The target was a bacterial putative pterin-4-alpha-carbinolamine dehydratase.

Target sequence: MTALTNQQILEQLNSLKSWIYVNNSISKEFEFKDFIQAMAFVNSVALEAEKMDHHPDILIYGWNKVKINISTHSAGGVTEKDFQLAKKIEERIK

Starting nanobody, numbered sequentially along the chain: QVQLVETGGGLVQPGGSLRLSCTASGFTFSDYNMTWYRQAPGKQRELVAVIGAKTGVANYTDSVRGRFTISRDNTKNMVYLQMNSLKPEDTAVYYCNVLKSKSWGQGTQVTVSS

Computed backbone of the complex, before any changes:
Amino acid sequence: MTALTNQQILEQLNSLKSWIYVNNSISKEFEFKDFIQAMAFVNSVALEAEKMDHHPDILIYGWNKVKINISTHSAGGVTEKDFQLAKKIEERIK
Amino acid sequence: QVQLVETGGGLVQPGGSLRLSCTASGFTFSDYNMTWYRQAPGKQRELVAVIGAKTGVANYTDSVRGRFTISRDNTKNMVYLQMNSLKPEDTAVYYCNVLKSKSWGQGTQVTVSS
Repeated sequence: MTALTNQQILEQLNSLKSWIYVNNSISKEFEFKDFIQAMAFVNSVALEAEKMDHHPDILIYGWNKVKINISTHSAGGVTEKDFQLAKKIEERIK
Repeated sequence: QVQLVETGGGLVQPGGSLRLSCTASGFTFSDYNMTWYRQAPGKQRELVAVIGAKTGVANYTDSVRGRFTISRDNTKNMVYLQMNSLKPEDTAVYYCNVLKSKSWGQGTQVTVSS
């Protein structure tokens, strides 16, 4: 699995709503009605991550906010798999 | 429907500067990342810079990093591209866009020539 180039990363960001490239990762912050909705989202992300065997960093903070960071440590950067997980996460919040 | 209007292009000498502006309408501007693309004669349109919806986090292609600065004003639904230290290879029509939009503006021509 090969880390994407900067150009490839930016072009793939074009296909996602509000994801950014920062700290050698792709990242998005989500905000929910309350803590329970944030926790429900985190659990749905966890299920998707397990299905893919690819796990993001997940932070719940500010009682109703969730920050997701995705990278591929074994590749030393961002890979196609990181974008695949981001797309799956977006599909589940529909 | 998405509408995008680019302005600020012109003729400038190498080493010069220009500031491009883009006015956007037809969508909730503050929810979406905004991008600048450029298209040089005979070439495919290429991404130049992206700015995050709420964070303002900016990313640049390697060829413009350190010379170009993307910014946005969510109160005016505008995105900007400050271009410094311009080179002949920056000559292109510049377009702004919102992710997944098929709607393009007419663009603004930037010509860098001595």

Nothing was measured at the bench; all structures and effects on binding are a model's predictions.

The first variant, N33T in the binder's CDR1, ranked far worse than the starting design. N33 had rested against target S18 and hydrogen-bonded to the backbone of target W19, whereas with threonine the model could not place the binder reliably. The shorter, branched side chain probably could not reproduce that bond.

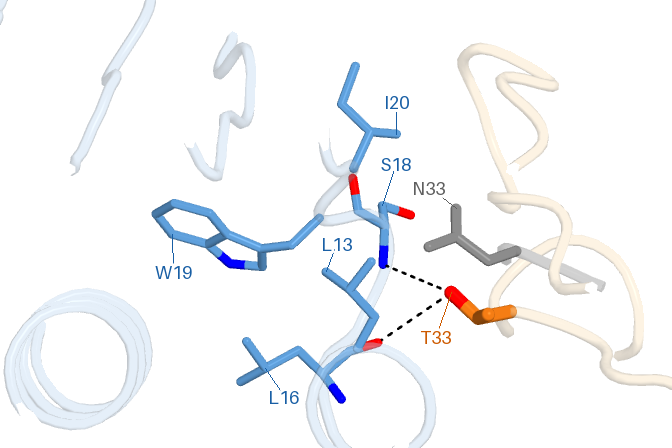
N33T near target S18, W19 and I20, with the old side chain in gray, the new one in orange and target residues in blue. The close-ups each come from a single predicted structure, whose polar contacts are dashed; only those that persist from model to model count as bonds in the text.

K100R, in CDR3, left predicted binding essentially unchanged. The lysine had lain against target S15, and the arginine only grazed N14 and S15. Keeping the positive charge while loosening that contact made little apparent difference, and the starting design remained the incumbent.

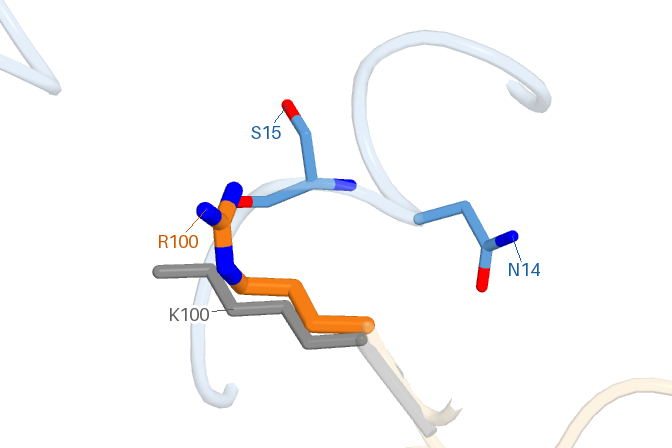
K100R beside target N14 and S15.

The neighboring CDR3 mutation L99Y improved predicted binding. Leucine had contacted target N14 and L16; tyrosine lay along S15, L16 and K17, where a helix ends and a loop begins. Its broad ring may cover that turn better, enough to outweigh the loss of binder D31's backbone hydrogen bond to target S18 and binder K100's contact with S15. This variant became the incumbent.

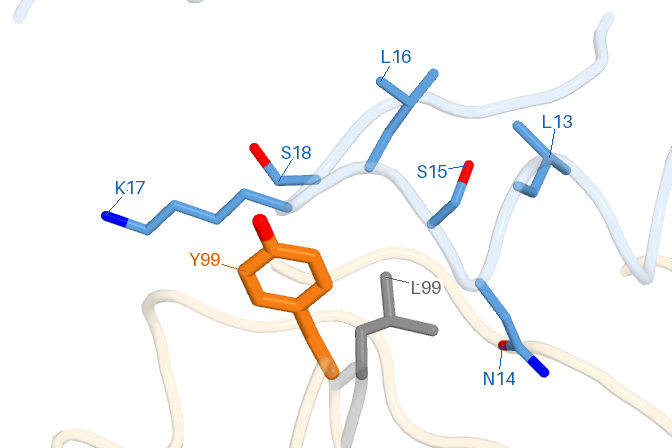
L99Y against the target segment from L13 to S18.

Y99D was strongly disfavored by the calculation. Of the tyrosine's target partners, aspartate kept only K17. The D31 and K100 contacts returned and binder T61 gained a hydrogen bond to target Q7, but these did not compensate. A small, charged side chain seemed a poor substitute for the ring, even beside a lysine.

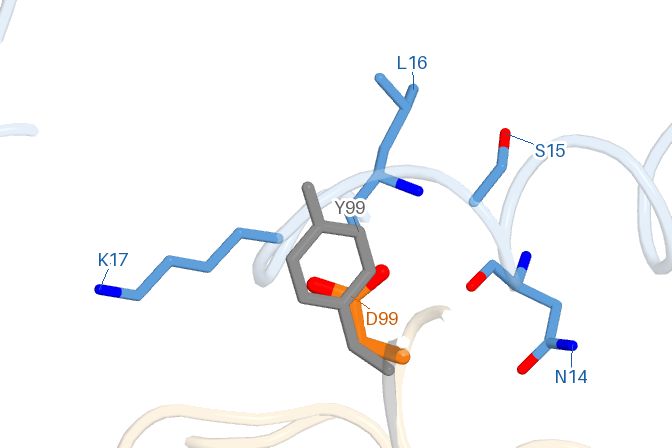
Y99D with target S15, L16 and K17.

In CDR2, N59L ranked far below the incumbent. N59 had touched target L10 and Y21 while hydrogen-bonding to the Y21 backbone, and the leucine variant gave no trustworthy pose. Leucine is close to asparagine in size but has no polar group, which suggested that the bond mattered despite the hydrophobic surroundings.

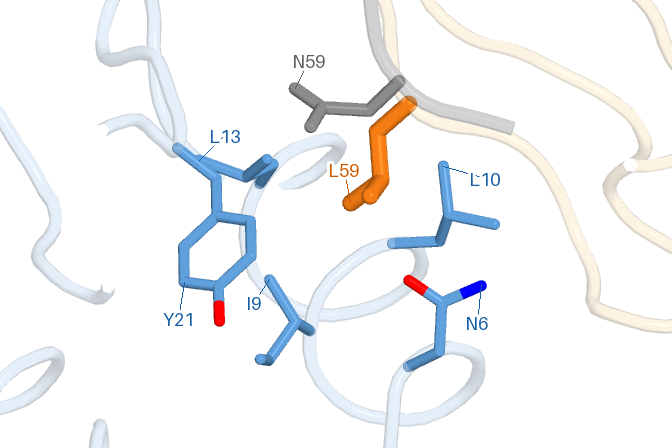
N59L near target L10, L13 and Y21.

Predicted binding was also reduced by N59T. Threonine preserved the contacts with target L10 and Y21, and binder L47 gained one with target E11, but the bond to the Y21 backbone disappeared. The hydroxyl was perhaps held too close to the binder's own main chain to replace the amide.

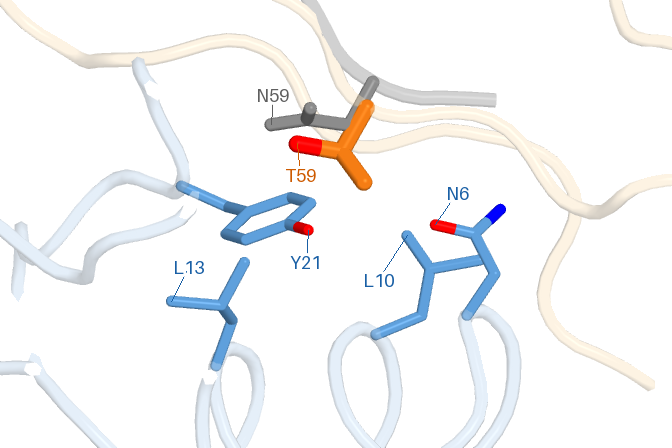
N59T beside target L10 and Y21.

N33L, back in CDR1, ranked much worse. As with threonine at this position, the model found no dependable arrangement of the complex. A leucine side chain cannot hydrogen-bond to the target's W19 backbone, so similar bulk next to S18 was apparently not enough.

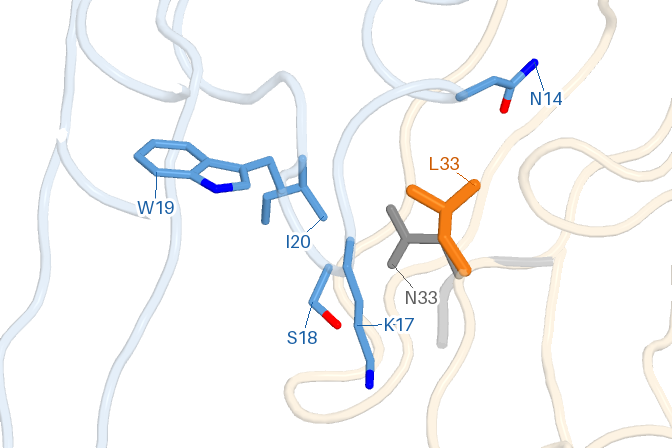
N33L near target K17, S18 and W19.

The calculation disfavored Y99K. Lysine retained the contact with target S15 but gave up L16 and K17, although binder D31 recovered its backbone bond to target S18. A thin, flexible chain probably covered the turn less well than a ring, and its charge may have been unwelcome near K17.

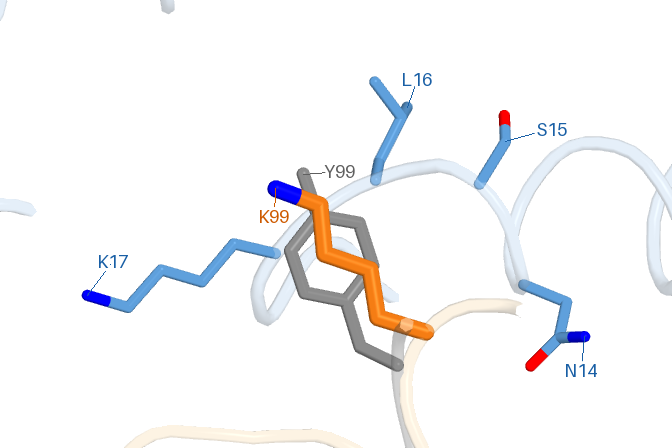
Y99K with target S15, L16 and K17.

A53P, in CDR2, ranked better than the incumbent. Alanine had only skimmed target S18, whereas proline sat against it, while binder T55 lost its contact with target I20. The fuller contact may explain the gain, possibly helped by proline stiffening the loop. The mutation was carried forward alongside L99Y.

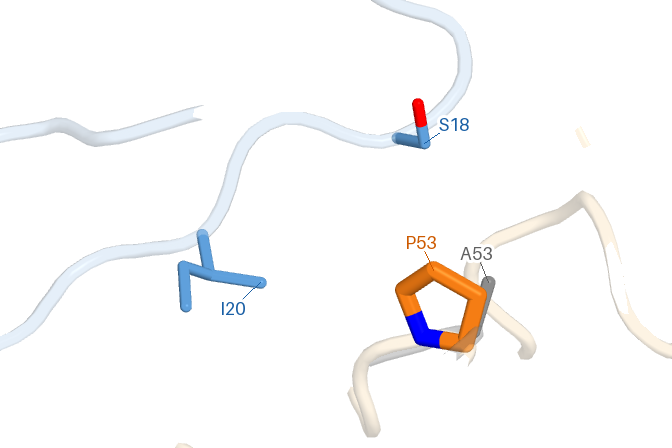
A53P beside target S18 and I20.

Predicted binding improved with S101N in CDR3. Neither serine nor asparagine made a persistent contact with the target, so the contacts did not explain the result; an effect on the loop carrying Y99 was only a possibility. The incumbent now held L99Y, A53P and S101N.

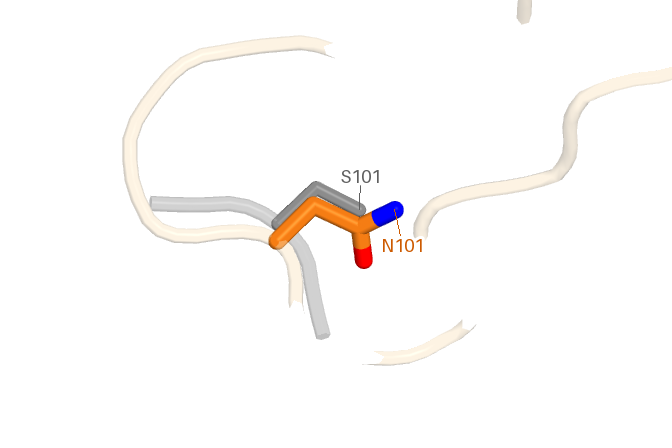
S101N, with no target residue close enough to be drawn.

G56S, in CDR2, made no appreciable difference to the ranking and was not kept. The position had no lasting contact with the target before or after, and the loop seemed to tolerate a small side chain there.

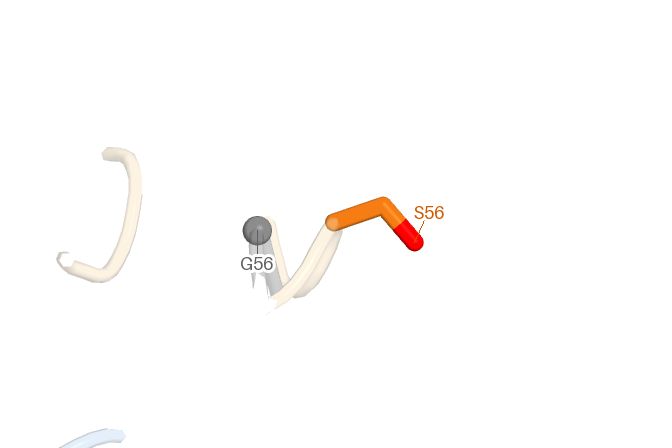
G56S, with no target residue near enough to show.

Y99N reduced predicted binding. Asparagine exchanged the ring's contacts with target S15, L16 and K17 for a hydrogen bond to the L16 backbone. Elsewhere, binder D31 met target K17 in a salt bridge and binder K100 returned to S15, while binder D62 lost its hydrogen bond to target N6. The new polar contacts apparently did not repay what was lost, though these shifts made the cause hard to isolate.

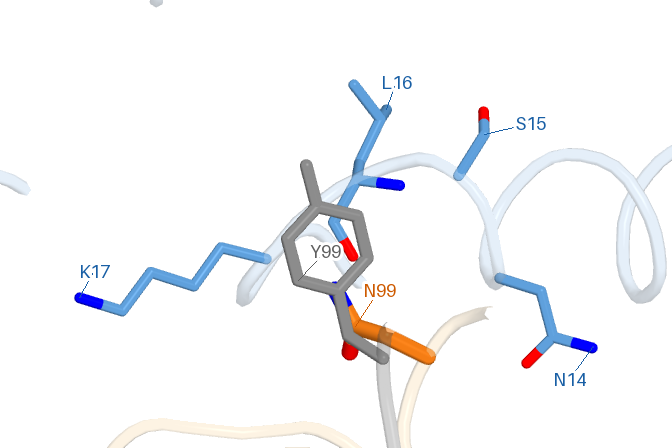
Y99N with target S15, L16 and K17.

With S30K in CDR1, predicted binding stayed about level, and the incumbent stood. Neither residue engaged the target consistently, so the added positive charge had no evident partner.

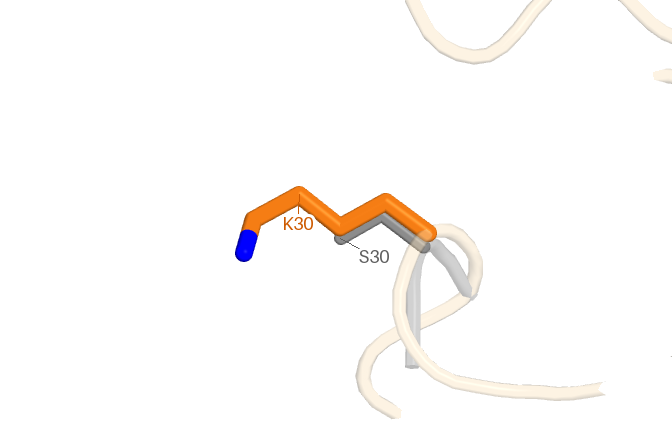
S30K, with no target residue within drawing range.

Y99G was heavily disfavored. Without a side chain, the position lost its hold on target S15, L16 and K17 and merely brushed N14; binder K100 again took up contact with S15. The result supported a need for bulk here, although glycine may also have loosened CDR3.

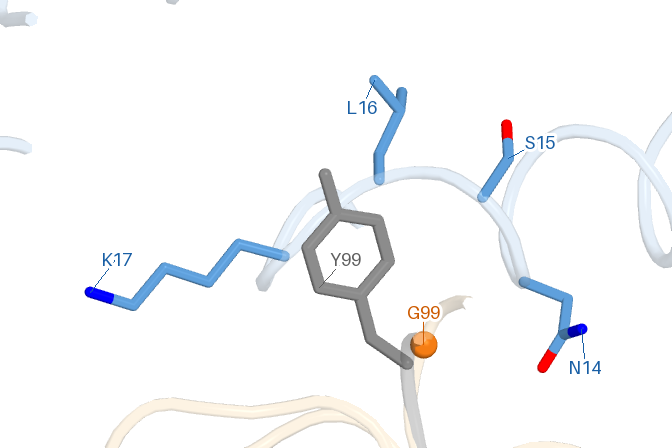
Y99G near target N14, S15, L16 and K17.

P53R ranked about the same as the incumbent. Arginine kept the contact with target S18 and reached the backbone of target E29 with a hydrogen bond. Binder D31 regained its backbone bond to S18, but binder N33 lost a backbone-to-backbone bond with target K17 that the incumbent had by then. These changes may have cancelled out, and the tie suggested that contact with S18 mattered more than proline's rigidity. Proline was retained.

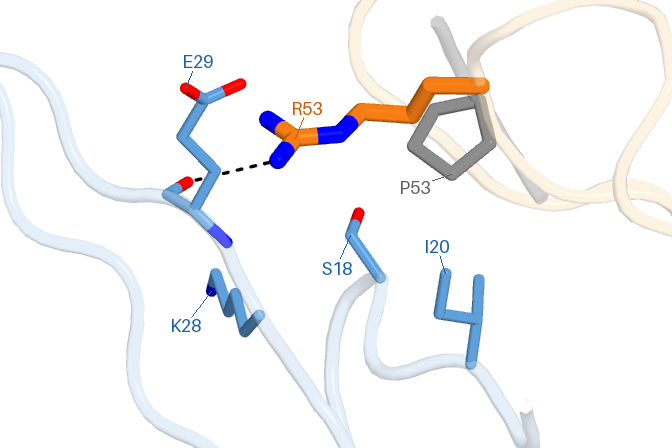
P53R with target S18, I20, K28 and E29.

N33D sharply reduced predicted binding. Asparagine had bonded to target K17 through its main chain, lain against S18 and bonded to the W19 backbone; the aspartate variant could not be positioned with confidence. Aspartate has nearly the same shape, but it is charged and lacks the amide's hydrogen-bond donor. Together with the threonine and leucine results, this pointed to a need for the neutral amide itself.

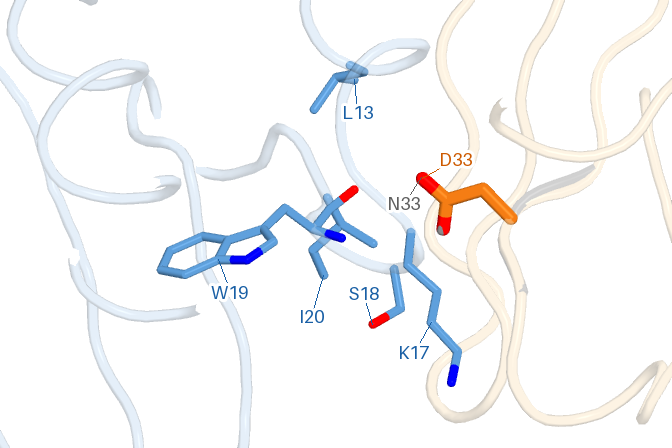
N33D, laid onto the earlier design's pose, near target K17, S18 and W19.

G52T, in CDR2, ranked far worse. Glycine had just grazed target I20, and threonine made fuller contact with it, so no lost contact accounted for the drop. A branched side chain may have crowded the approach to the target strand or strained a backbone shape that suits glycine.

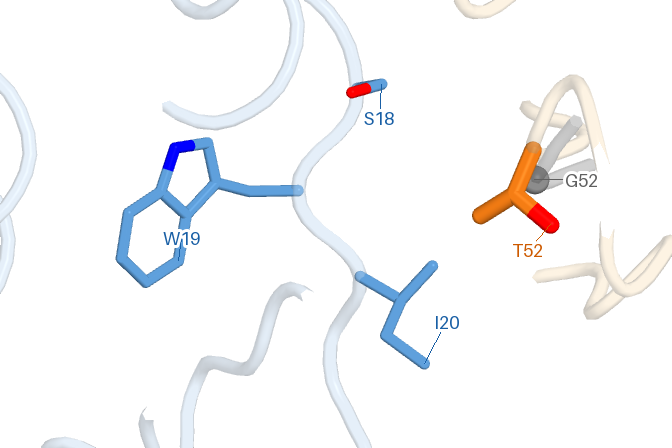
G52T beside target S18, W19 and I20.

The calculation strongly disfavored N59Y. Tyrosine spread across target N6, I9, L10, L13 and Y21 and hydrogen-bonded to N6. Binder L47 also gained contacts with target E11 and N14, and binder D62 with N6. Yet the bond to the Y21 backbone was gone, a bond that neither leucine nor threonine had been seen to make either. A wider footprint apparently could not replace it.

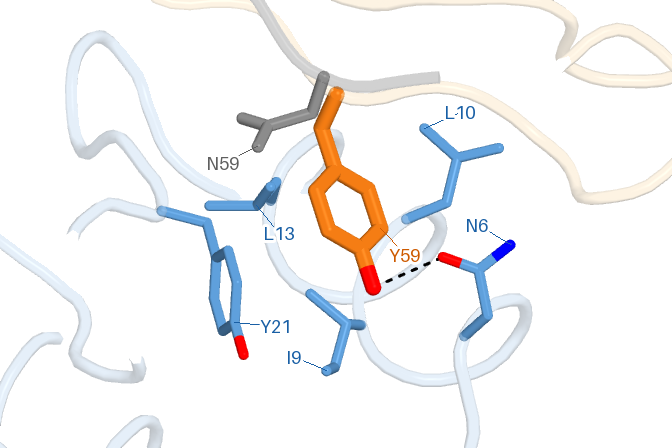
N59Y among target N6, I9, L10, L13 and Y21.

Y99T ranked worse than the incumbent. Threonine touched target L16 and K17 and hydrogen-bonded to the backbone of both, but lost S15. As with asparagine, bonds to this turn seemed to be worth less than the ring's broad coverage.

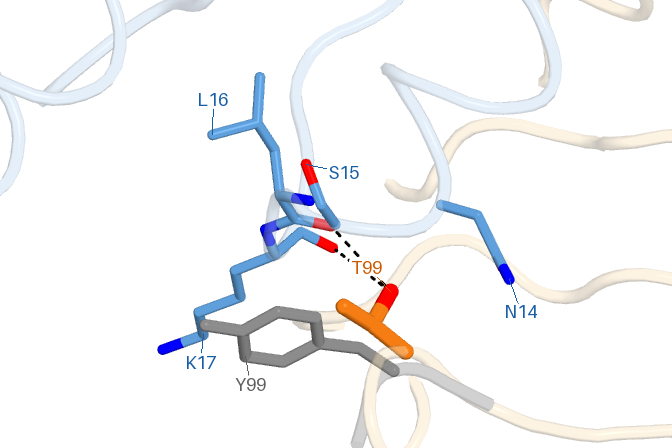
Y99T with target S15, L16 and K17.

The best design overall carried A53P, L99Y and S101N. It ranked far better than the starting nanobody, and its interface was predicted with confidence.

Final sequence: QVQLVETGGGLVQPGGSLRLSCTASGFTFSDYNMTWYRQAPGKQRELVAVIGPKTGVANYTDSVRGRFTISRDNTKNMVYLQMNSLKPEDTAVYYCNVYKNKSWGQGTQVTVSS

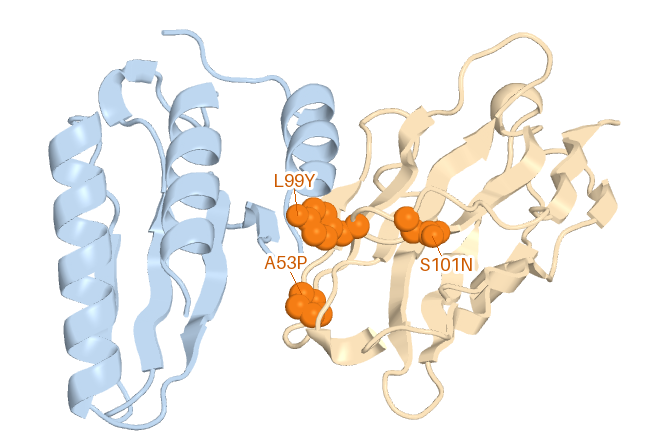
The whole final complex, with the target in pale blue, the binder in pale orange and the side chains that differ from the start as orange spheres.

On this target, the predictions favored a binder that follows the helix from N6 to S15, the loop after it and the strand at I20 and Y21. They were strictest about asparagine at binder positions 33 and 59, bonded to the target backbone at W19 and Y21 respectively. Every replacement tried at either position was disfavored. At binder position 99 they preferred tyrosine, laid over target S15, L16 and K17; leucine, lysine and the small polar residues did less well, and aspartate and glycine fared especially poorly. Position 53 benefited from a side chain that reaches target S18, whether proline or arginine, while glycine was much preferred to threonine at position 52. Asparagine was favored at 101 for no visible reason, and the mutations tried at 30, 56 and 100 were neutral.

The rest of the modelled interface was never mutated, so its preferences remained untested. Binder Y32, L47 and V57 lay against target K17, L10 and I20 respectively, binder T35 and Y37 hydrogen-bonded to target N14, and binder D62 and the Y60 backbone bonded to target N6. Above all, the predictions argued against trading either asparagine's bond to the target backbone for more hydrophobic contact, or trading the ring at position 99 for extra hydrogen bonds.